Single replacements in an antibody Fv designed against a glutaredoxin

The target was a glutaredoxin from Gammaproteobacteria, with the sequence: MNEVVIFTTRWCPFCIRAKALLDRKAVVYQEVAVDGDAAMRQEMAEAAGATSVPQIWIGGQHIGGCDQLYGLERSGGLDPLLAC

The starting binder comprised heavy (HC) and light (LC) chain variable domains: VH: QVQLQESGPGLVKPSETLSLTCTVSGGSIDIRPSTLGWIRQPPGKGLEWIGSIRHTVLIKYNPSLKSRVTISVDTSKNQFSLKMNSMTAADTAVYYCARGDDLDEEVSAKSRAKPFNYWGQGTLVTVSS VL: QSALTQPPSVSGAPGQRVAISCTGSSAKIDPRDYFHWYQQLPRTAPKLLIYGSSKRASGVPDRFSGSQSGTSASLVITGLQPEDEADYFCQSYDKVQKATVFGTGTKVTVL

The predicted pose of the binder on its target:
Amino acid sequence: MNEVVIFTTRWCPFCIRAKALLDRKAVVYQEVAVDGDAAMRQEMAEAAGATSVPQIWIGGQHIGGCDQLYGLERSGGLDPLLAC
Amino acid sequence: QVQLQESGPGLVKPSETLSLTCTVSGGSIDIRPSTLGWIRQPPGKGLEWIGSIRHTVLIKYNPSLKSRVTISVDTSKNQFSLKMNSMTAADTAVYYCARGDDLDEEVSAKSRAKPFNYWGQGTLVTVSS
Amino acid sequence: QSALTQPPSVSGAPGQRVAISCTGSSAKIDPRDYFHWYQQLPRTAPKLLIYGSSKRASGVPDRFSGSQSGTSASLVITGLQPEDEADYFCQSYDKVQKATVFGTGTKVTVL
Repeated sequence: MNEVVIFTTRWCPFCIRAKALLDRKAVVYQEVAVDGDAAMRQEMAEAAGATSVPQIWIGGQHIGGCDQLYGLERSGGLDPLLAC
Repeated sequence: QVQLQESGPGLVKPSETLSLTCTVSGGSIDIRPSTLGWIRQPPGKGLEWIGSIRHTVLIKYNPSLKSRVTISVDTSKNQFSLKMNSMTAADTAVYYCARGDDLDEEVSAKSRAKPFNYWGQGTLVTVSS
Repeated sequence: QSALTQPPSVSGAPGQRVAISCTGSSAKIDPRDYFHWYQQLPRTAPKLLIYGSSKRASGVPDRFSGSQSGTSASLVITGLQPEDEADYFCQSYDKVQKATVFGTGTKVTVL
């Protein structure tokens, strides 16, 4: 199973929604909270090319945020990516 | 206790690719917050940071080397790797893998240069025809 | 040219005090970033000595201390011992290159 890493803040509805999808699939993911950590937020933004949360990686591949994750699910692309 | 060990060839021909692996024991490389890094030292000279990876996905490279360096992680083997293309004699150096844990909350939140508190023993890579 | 410059060498007799400067280029070093210090004994890997400009790493004797003033830092060794003979490197962040940078290094000789 591929490793899943998600960057979040605690007051983020899209983060909650993204985690809900991962939880429904019984995915074990590493959550990195960026609340109050300006250096980490900058590191995430540089790696993602975006400043918003959530930001999600699967198997080292940057997926994007909540909308991109749900898009993969709707297209049937998420399960194969998690399995690899 | 965490230990790091570099492995890879000690001799590389000019224009070829260096490939090194760091094996971490005594601790998981996906434990946050930790920084995994590669640093090199030409004989008799100072330390040069090559690049780092944090949380297995946040990669930074030394801009002077960025075009020819790749750092990757294999969490299933508890290893991380360095590839450096187009090697020249100027790249002859001891190559270290290193790990930095967050040692203090305030320092970690404010320091953009992360300290490295674990180092491998280093491996000499000579670039020679 | 290096963002962090150190004297090439300093020396002292056993029991004395030596200081190693790490001078940051104001164009490249932000005073809000921290400095770290490493000791490198002959033919060994570097060892973290000081982090966060002034905090001693685990197992480091209290005769080692660090400080920061603006874009520059200093490592002080009091009660100099023969085993302190080594190379010493500072580390900080180059805000122009957006990269970790090490100082030019200082050899400490115990007379």

Numbering runs sequentially along each chain, and residues without an HC or LC label belong to the target. The site combined strand residues (Val5, Phe7, Gln30, Val32, Trp57), a helix spanning Ala38 to Ala47, and the loop residues Glu3, Gly36 and Asp37. The starting binder met it mainly through CDR-H2, while HC Asp30 lay near the like-charged Glu3. All structures and binding effects were computed, not measured. Each variant was made from, and compared with, the best design so far, termed the current lead.

HC serine 108, in CDR-H3, grazed Ala39 and was changed to threonine. Given this replacement, the model expected essentially unaltered binding. The threonine made no lasting contact, suggesting that its extra methyl group had nothing to rest against. The starting design remained the current lead.

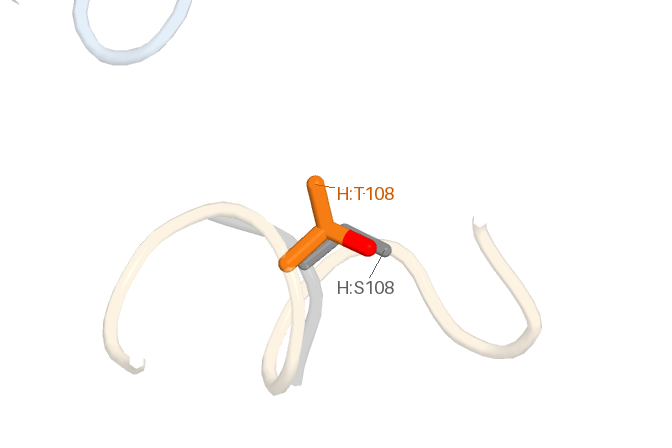
HC serine 108 to threonine, with the old binder laid onto the new pose and no target residue close enough to draw; close-ups show old side chains in gray, new ones in orange and target residues in blue. Only one of the repeated predictions is pictured each time, with dashes for its possible hydrogen bonds; the text follows the consensus of the predictions, so the two can differ.

LC serine 54 to threonine altered a CDR-L2 residue that stood clear of the target. Predicted binding was on a par with the current lead. The threonine also stood clear, and the loss of packing between HC Leu58 and Met44 carried no evident cost.

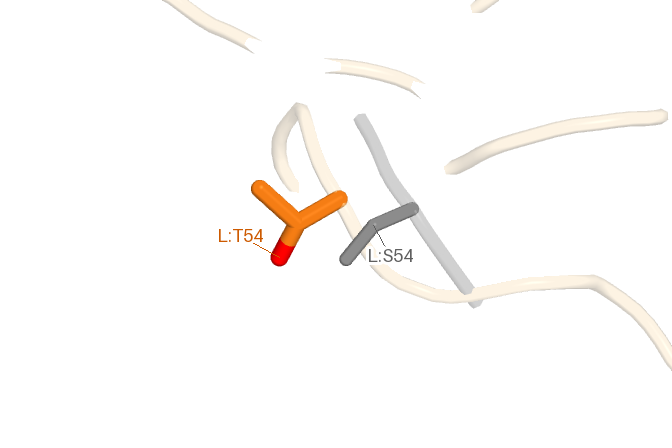
LC serine 54 to threonine, with no target residue near enough to draw.

HC threonine 56, in CDR-H2, brushed Glu3 and Val5 and was changed to asparagine. This left the modelled hold on the target about as it was. The asparagine hydrogen-bonded to Glu3 and HC Arg112 to Gln42, while HC Leu58 left Met44. Exposed hydrogen bonds compete with water, which may explain the lack of benefit.

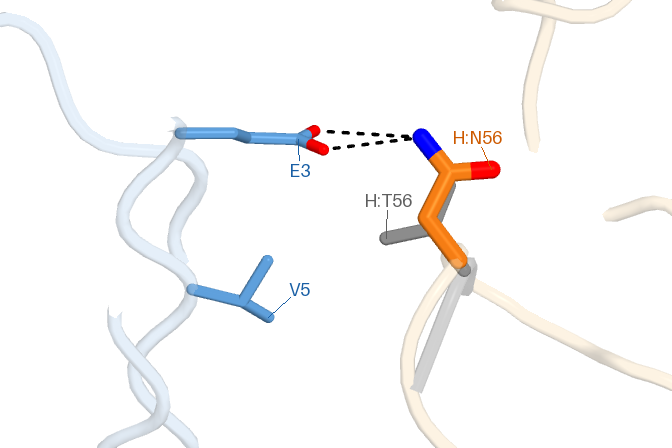
HC threonine 56 to asparagine, with Glu3 and Val5.

HC leucine 58, which packed against Phe7, Glu43, Met44 and Trp57, was changed to proline. The variant was predicted to be a far worse binder than the current lead and could not be placed reliably on the target. Proline lacks leucine's reach and constrains the backbone, so it probably left this largely hydrophobic patch unfilled.

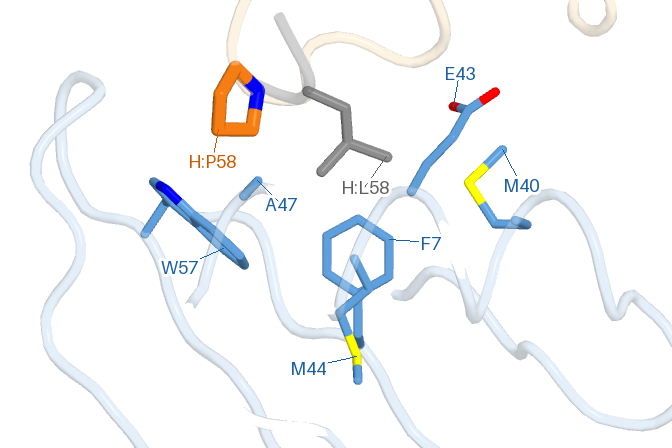
HC leucine 58 to proline, with Phe7, Met40, Glu43, Met44, Ala47 and Trp57.

HC arginine 32, in CDR-H1, had no stable contact with the target and was changed to threonine. Computed binding stayed about the same. The threonine was equally unengaged, so the positive charge apparently contributed little in this design.

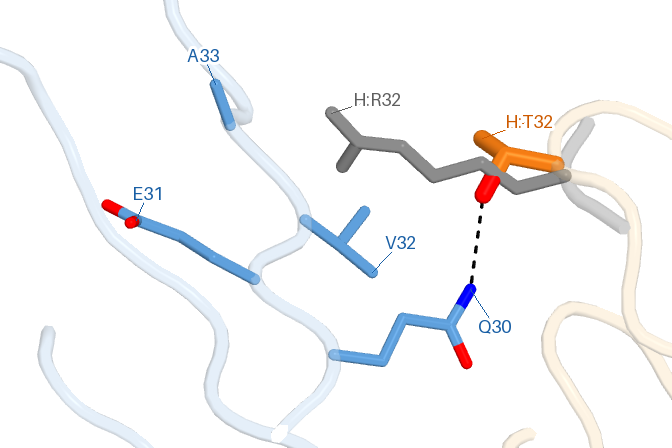
HC arginine 32 to threonine, with Gln30, Glu31, Val32 and Ala33.

HC lysine 60 to tyrosine replaced a CDR-H2 residue that formed a salt bridge with Glu46. Predicted affinity fell relative to the current lead, and no dependable pose emerged. A neutral, bulky ring cannot pair with a carboxylate as lysine does, which may account for the loss.

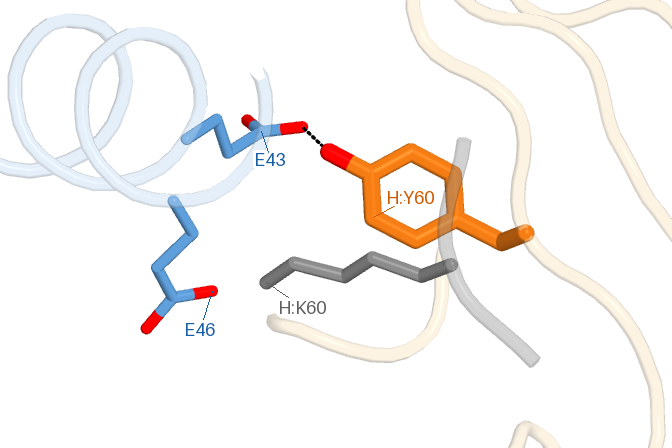
HC lysine 60 to tyrosine, with Glu43 and Glu46.

HC threonine 56, in light contact with Glu3 and Val5, was next changed to arginine. The model expected little change in binding. The arginine lay against Glu3 and formed a salt bridge with it; again HC Arg112 gained a hydrogen bond to Gln42 and HC Leu58 lost Met44. The cost of immobilizing a long side chain may have offset the charge pairing.

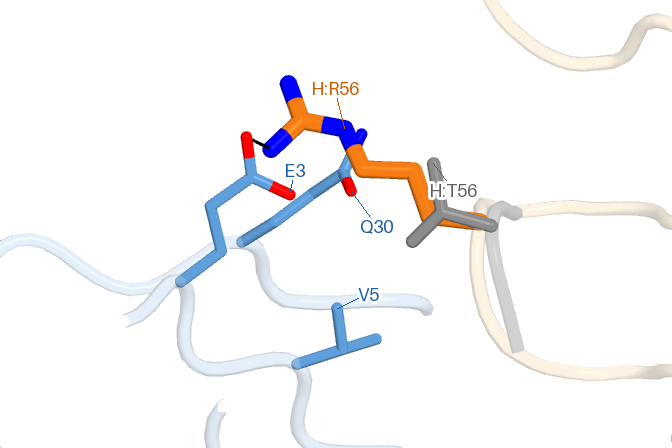
HC threonine 56 to arginine, with Glu3, Val5 and Gln30.

HC threonine 56 to serine removed a methyl group from the same residue bordering Glu3 and Val5. The computed result was rough parity with the current lead. The serine only skimmed Glu3, and packing lapsed between HC Arg54 and Glu43 and between HC Leu58 and Met44. Position 56 thus seemed to accept polar side chains of very different sizes.

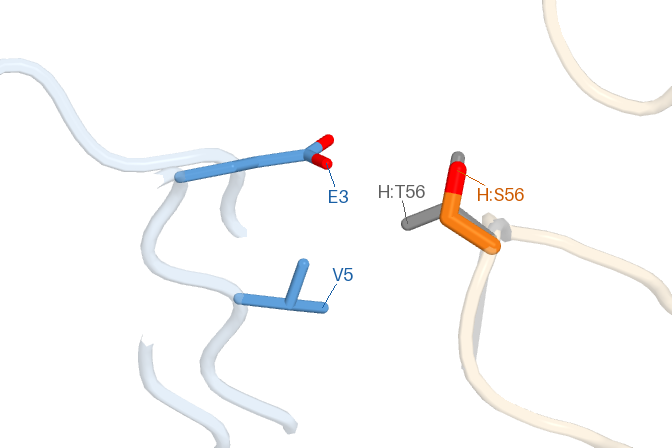
HC threonine 56 to serine, with Glu3 and Val5.

HC valine 57, a CDR-H2 residue resting on the target's Val5, Phe7 and Trp57, was changed to tryptophan. The replacement loosened the predicted hold on the target and left the pose uncertain. The indole was probably too large for the space against the strands.

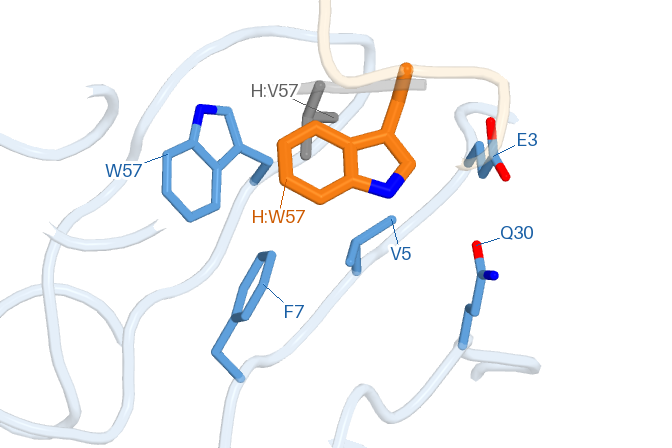
HC valine 57 to tryptophan, with the target's Glu3, Val5, Phe7, Gln30 and Trp57.

HC valine 57 to arginine exchanged the same partner of Val5, Phe7 and Trp57 for a charged residue. The variant was modelled as a poorer binder than the current lead, with no trustworthy placement. Both length and charge were likely ill suited to this nonpolar surface.

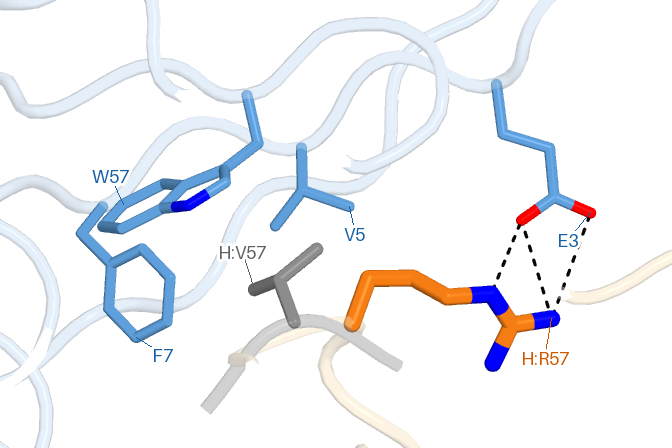
HC valine 57 to arginine, with Glu3, Val5, Phe7 and Trp57.

HC lysine 110, in CDR-H3, made no persistent target contact and was changed to arginine. Predicted binding held roughly steady. The arginine kept the charge but found no partner, and HC Arg54 stopped packing against Glu43 without apparent penalty.

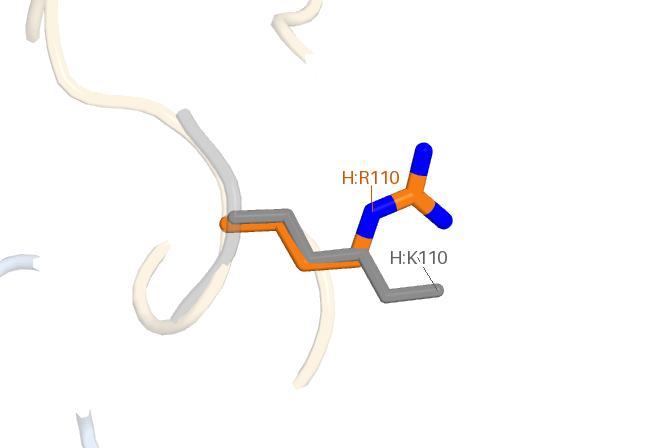
HC lysine 110 to arginine, with no target residue within drawing range.

HC valine 57, seated on Val5, Phe7 and Trp57, was then changed to leucine. Computed affinity dropped below that of the current lead, and the model settled on no reliable complex. Leucine is also hydrophobic but is longer and branches farther out, suggesting that shape mattered here.

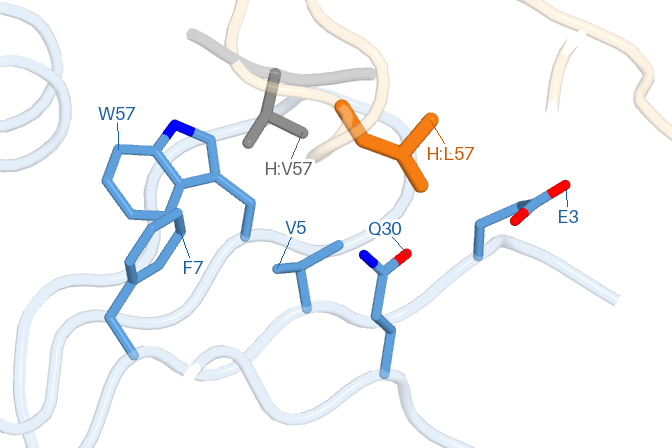
HC valine 57 to leucine, with Glu3, Val5, Phe7, Gln30 and Trp57.

HC arginine 32, still without a steady partner, was changed to asparagine. The model expected much the same binding. Like threonine, asparagine did not engage the target, consistent with a minor role for this position in the starting design.

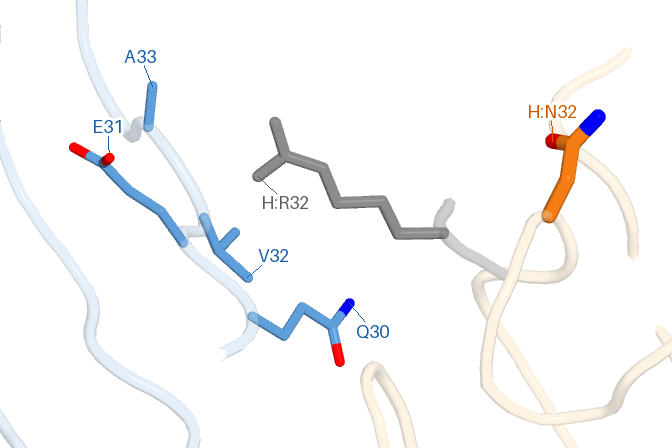
HC arginine 32 to asparagine, with Gln30, Glu31, Val32 and Ala33.

HC valine 57 to methionine offered Val5, Phe7 and Trp57 a flexible, unbranched partner in place of the valine. The prediction was a loss relative to the current lead, again with an uncertain pose. Every substitute tried here was larger than valine and fared worse, which pointed to a snug space. The starting design was still the current lead.

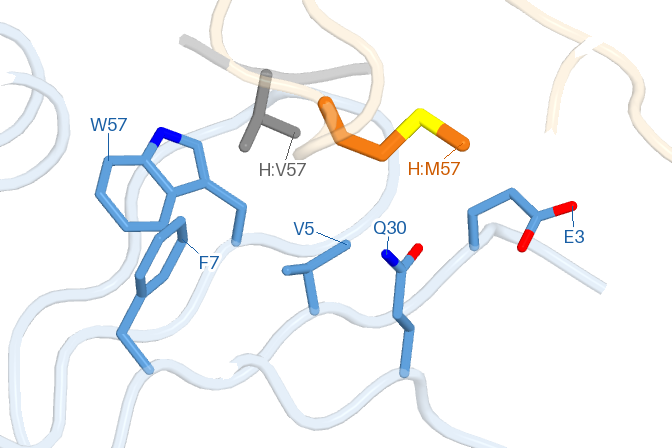
HC valine 57 to methionine, with Glu3, Val5, Phe7, Gln30 and Trp57.

HC lysine 114, in CDR-H3, lightly touched Ala39 and Glu43 and was changed to arginine. This tightened the modelled hold on the target. The arginine formed a salt bridge with Glu43, while HC Arg54 lost its own bridge and packing there, and HC Arg32 gained a salt bridge with Glu3. The broad guanidinium group may have reached the helix carboxylate better than lysine did, although the new pairing at Glu3 could also have contributed. This variant became the current lead.

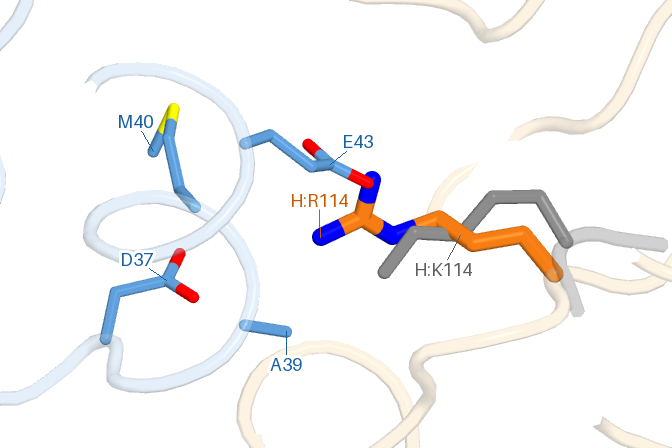
HC lysine 114 to arginine, with Asp37, Ala39, Met40 and Glu43.

HC leucine 58, now lying against Phe7, Glu43 and Met44, was changed to glycine. The variant was predicted to bind far worse than the current lead and yielded no credible pose. As with proline, loss of the leucine's nonpolar bulk between strand and helix was the likely cause. The leucine was retained.

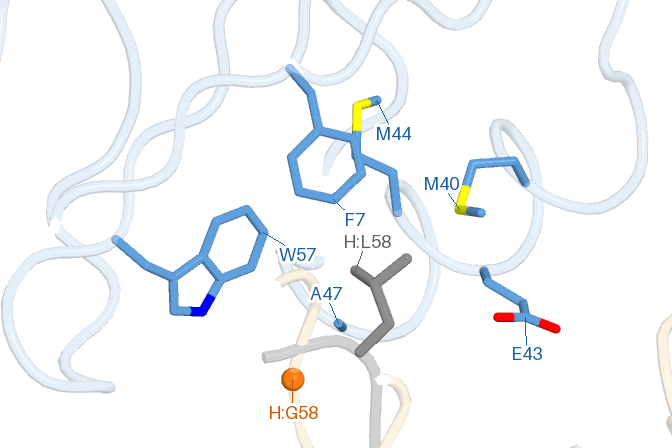
HC leucine 58 to glycine, with Phe7, Met40, Glu43, Met44, Ala47 and Trp57.

HC isoleucine 29, in CDR-H1, had no steady target contact and was changed to serine. Predicted affinity rose greatly over the current lead. The serine did not engage the target either, but HC His55 gained a hydrogen bond to Gln30, HC Thr56 packed against Glu3, and Met40 passed from HC His55 to HC Leu58. Direct contacts did not explain the gain; the smaller side chain may have let the neighbouring CDR-H2 settle differently. The replacement was carried forward.

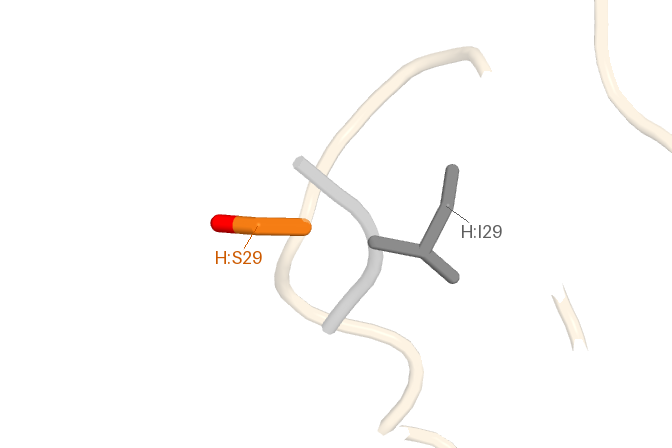
HC isoleucine 29 to serine, with no target residue close enough to draw.

The best design overall combined HC lysine 114 to arginine with HC isoleucine 29 to serine and was predicted to bind far better than the start, with a confidently modelled interface: VH: QVQLQESGPGLVKPSETLSLTCTVSGGSSDIRPSTLGWIRQPPGKGLEWIGSIRHTVLIKYNPSLKSRVTISVDTSKNQFSLKMNSMTAADTAVYYCARGDDLDEEVSAKSRARPFNYWGQGTLVTVSS VL: QSALTQPPSVSGAPGQRVAISCTGSSAKIDPRDYFHWYQQLPRTAPKLLIYGSSKRASGVPDRFSGSQSGTSASLVITGLQPEDEADYFCQSYDKVQKATVFGTGTKVTVL

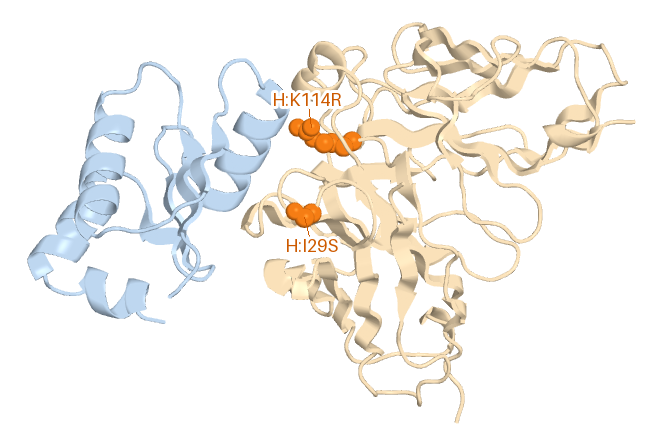
The whole final complex, with the target in pale blue, the binder in pale orange and the side chains that differ from the start as orange spheres.

The predictions favored a closely fitted hydrophobic centre, with compact valine at HC 57 against Val5, Phe7 and Trp57, and leucine at HC 58 against Phe7, Met40, Glu43 and Met44. Around it, they favored arginine at HC 114 for Glu43, lysine over tyrosine at HC 60 near Glu46, and serine over isoleucine at HC 29. In the final model, HC Arg32 and HC Thr56 also engaged Glu3, HC His55 met Gln30 and Val32, and HC Ala109 lay on Asp37 with backbone hydrogen bonds to Ala38 and Ala39. The replacements tried at HC 32, 56, 108 and 110 and LC 54 were about neutral, though only the starting design was tested with them. The predictions argued against larger side chains at HC 57, proline or glycine at HC 58, and assuming that an added polar contact would by itself strengthen binding.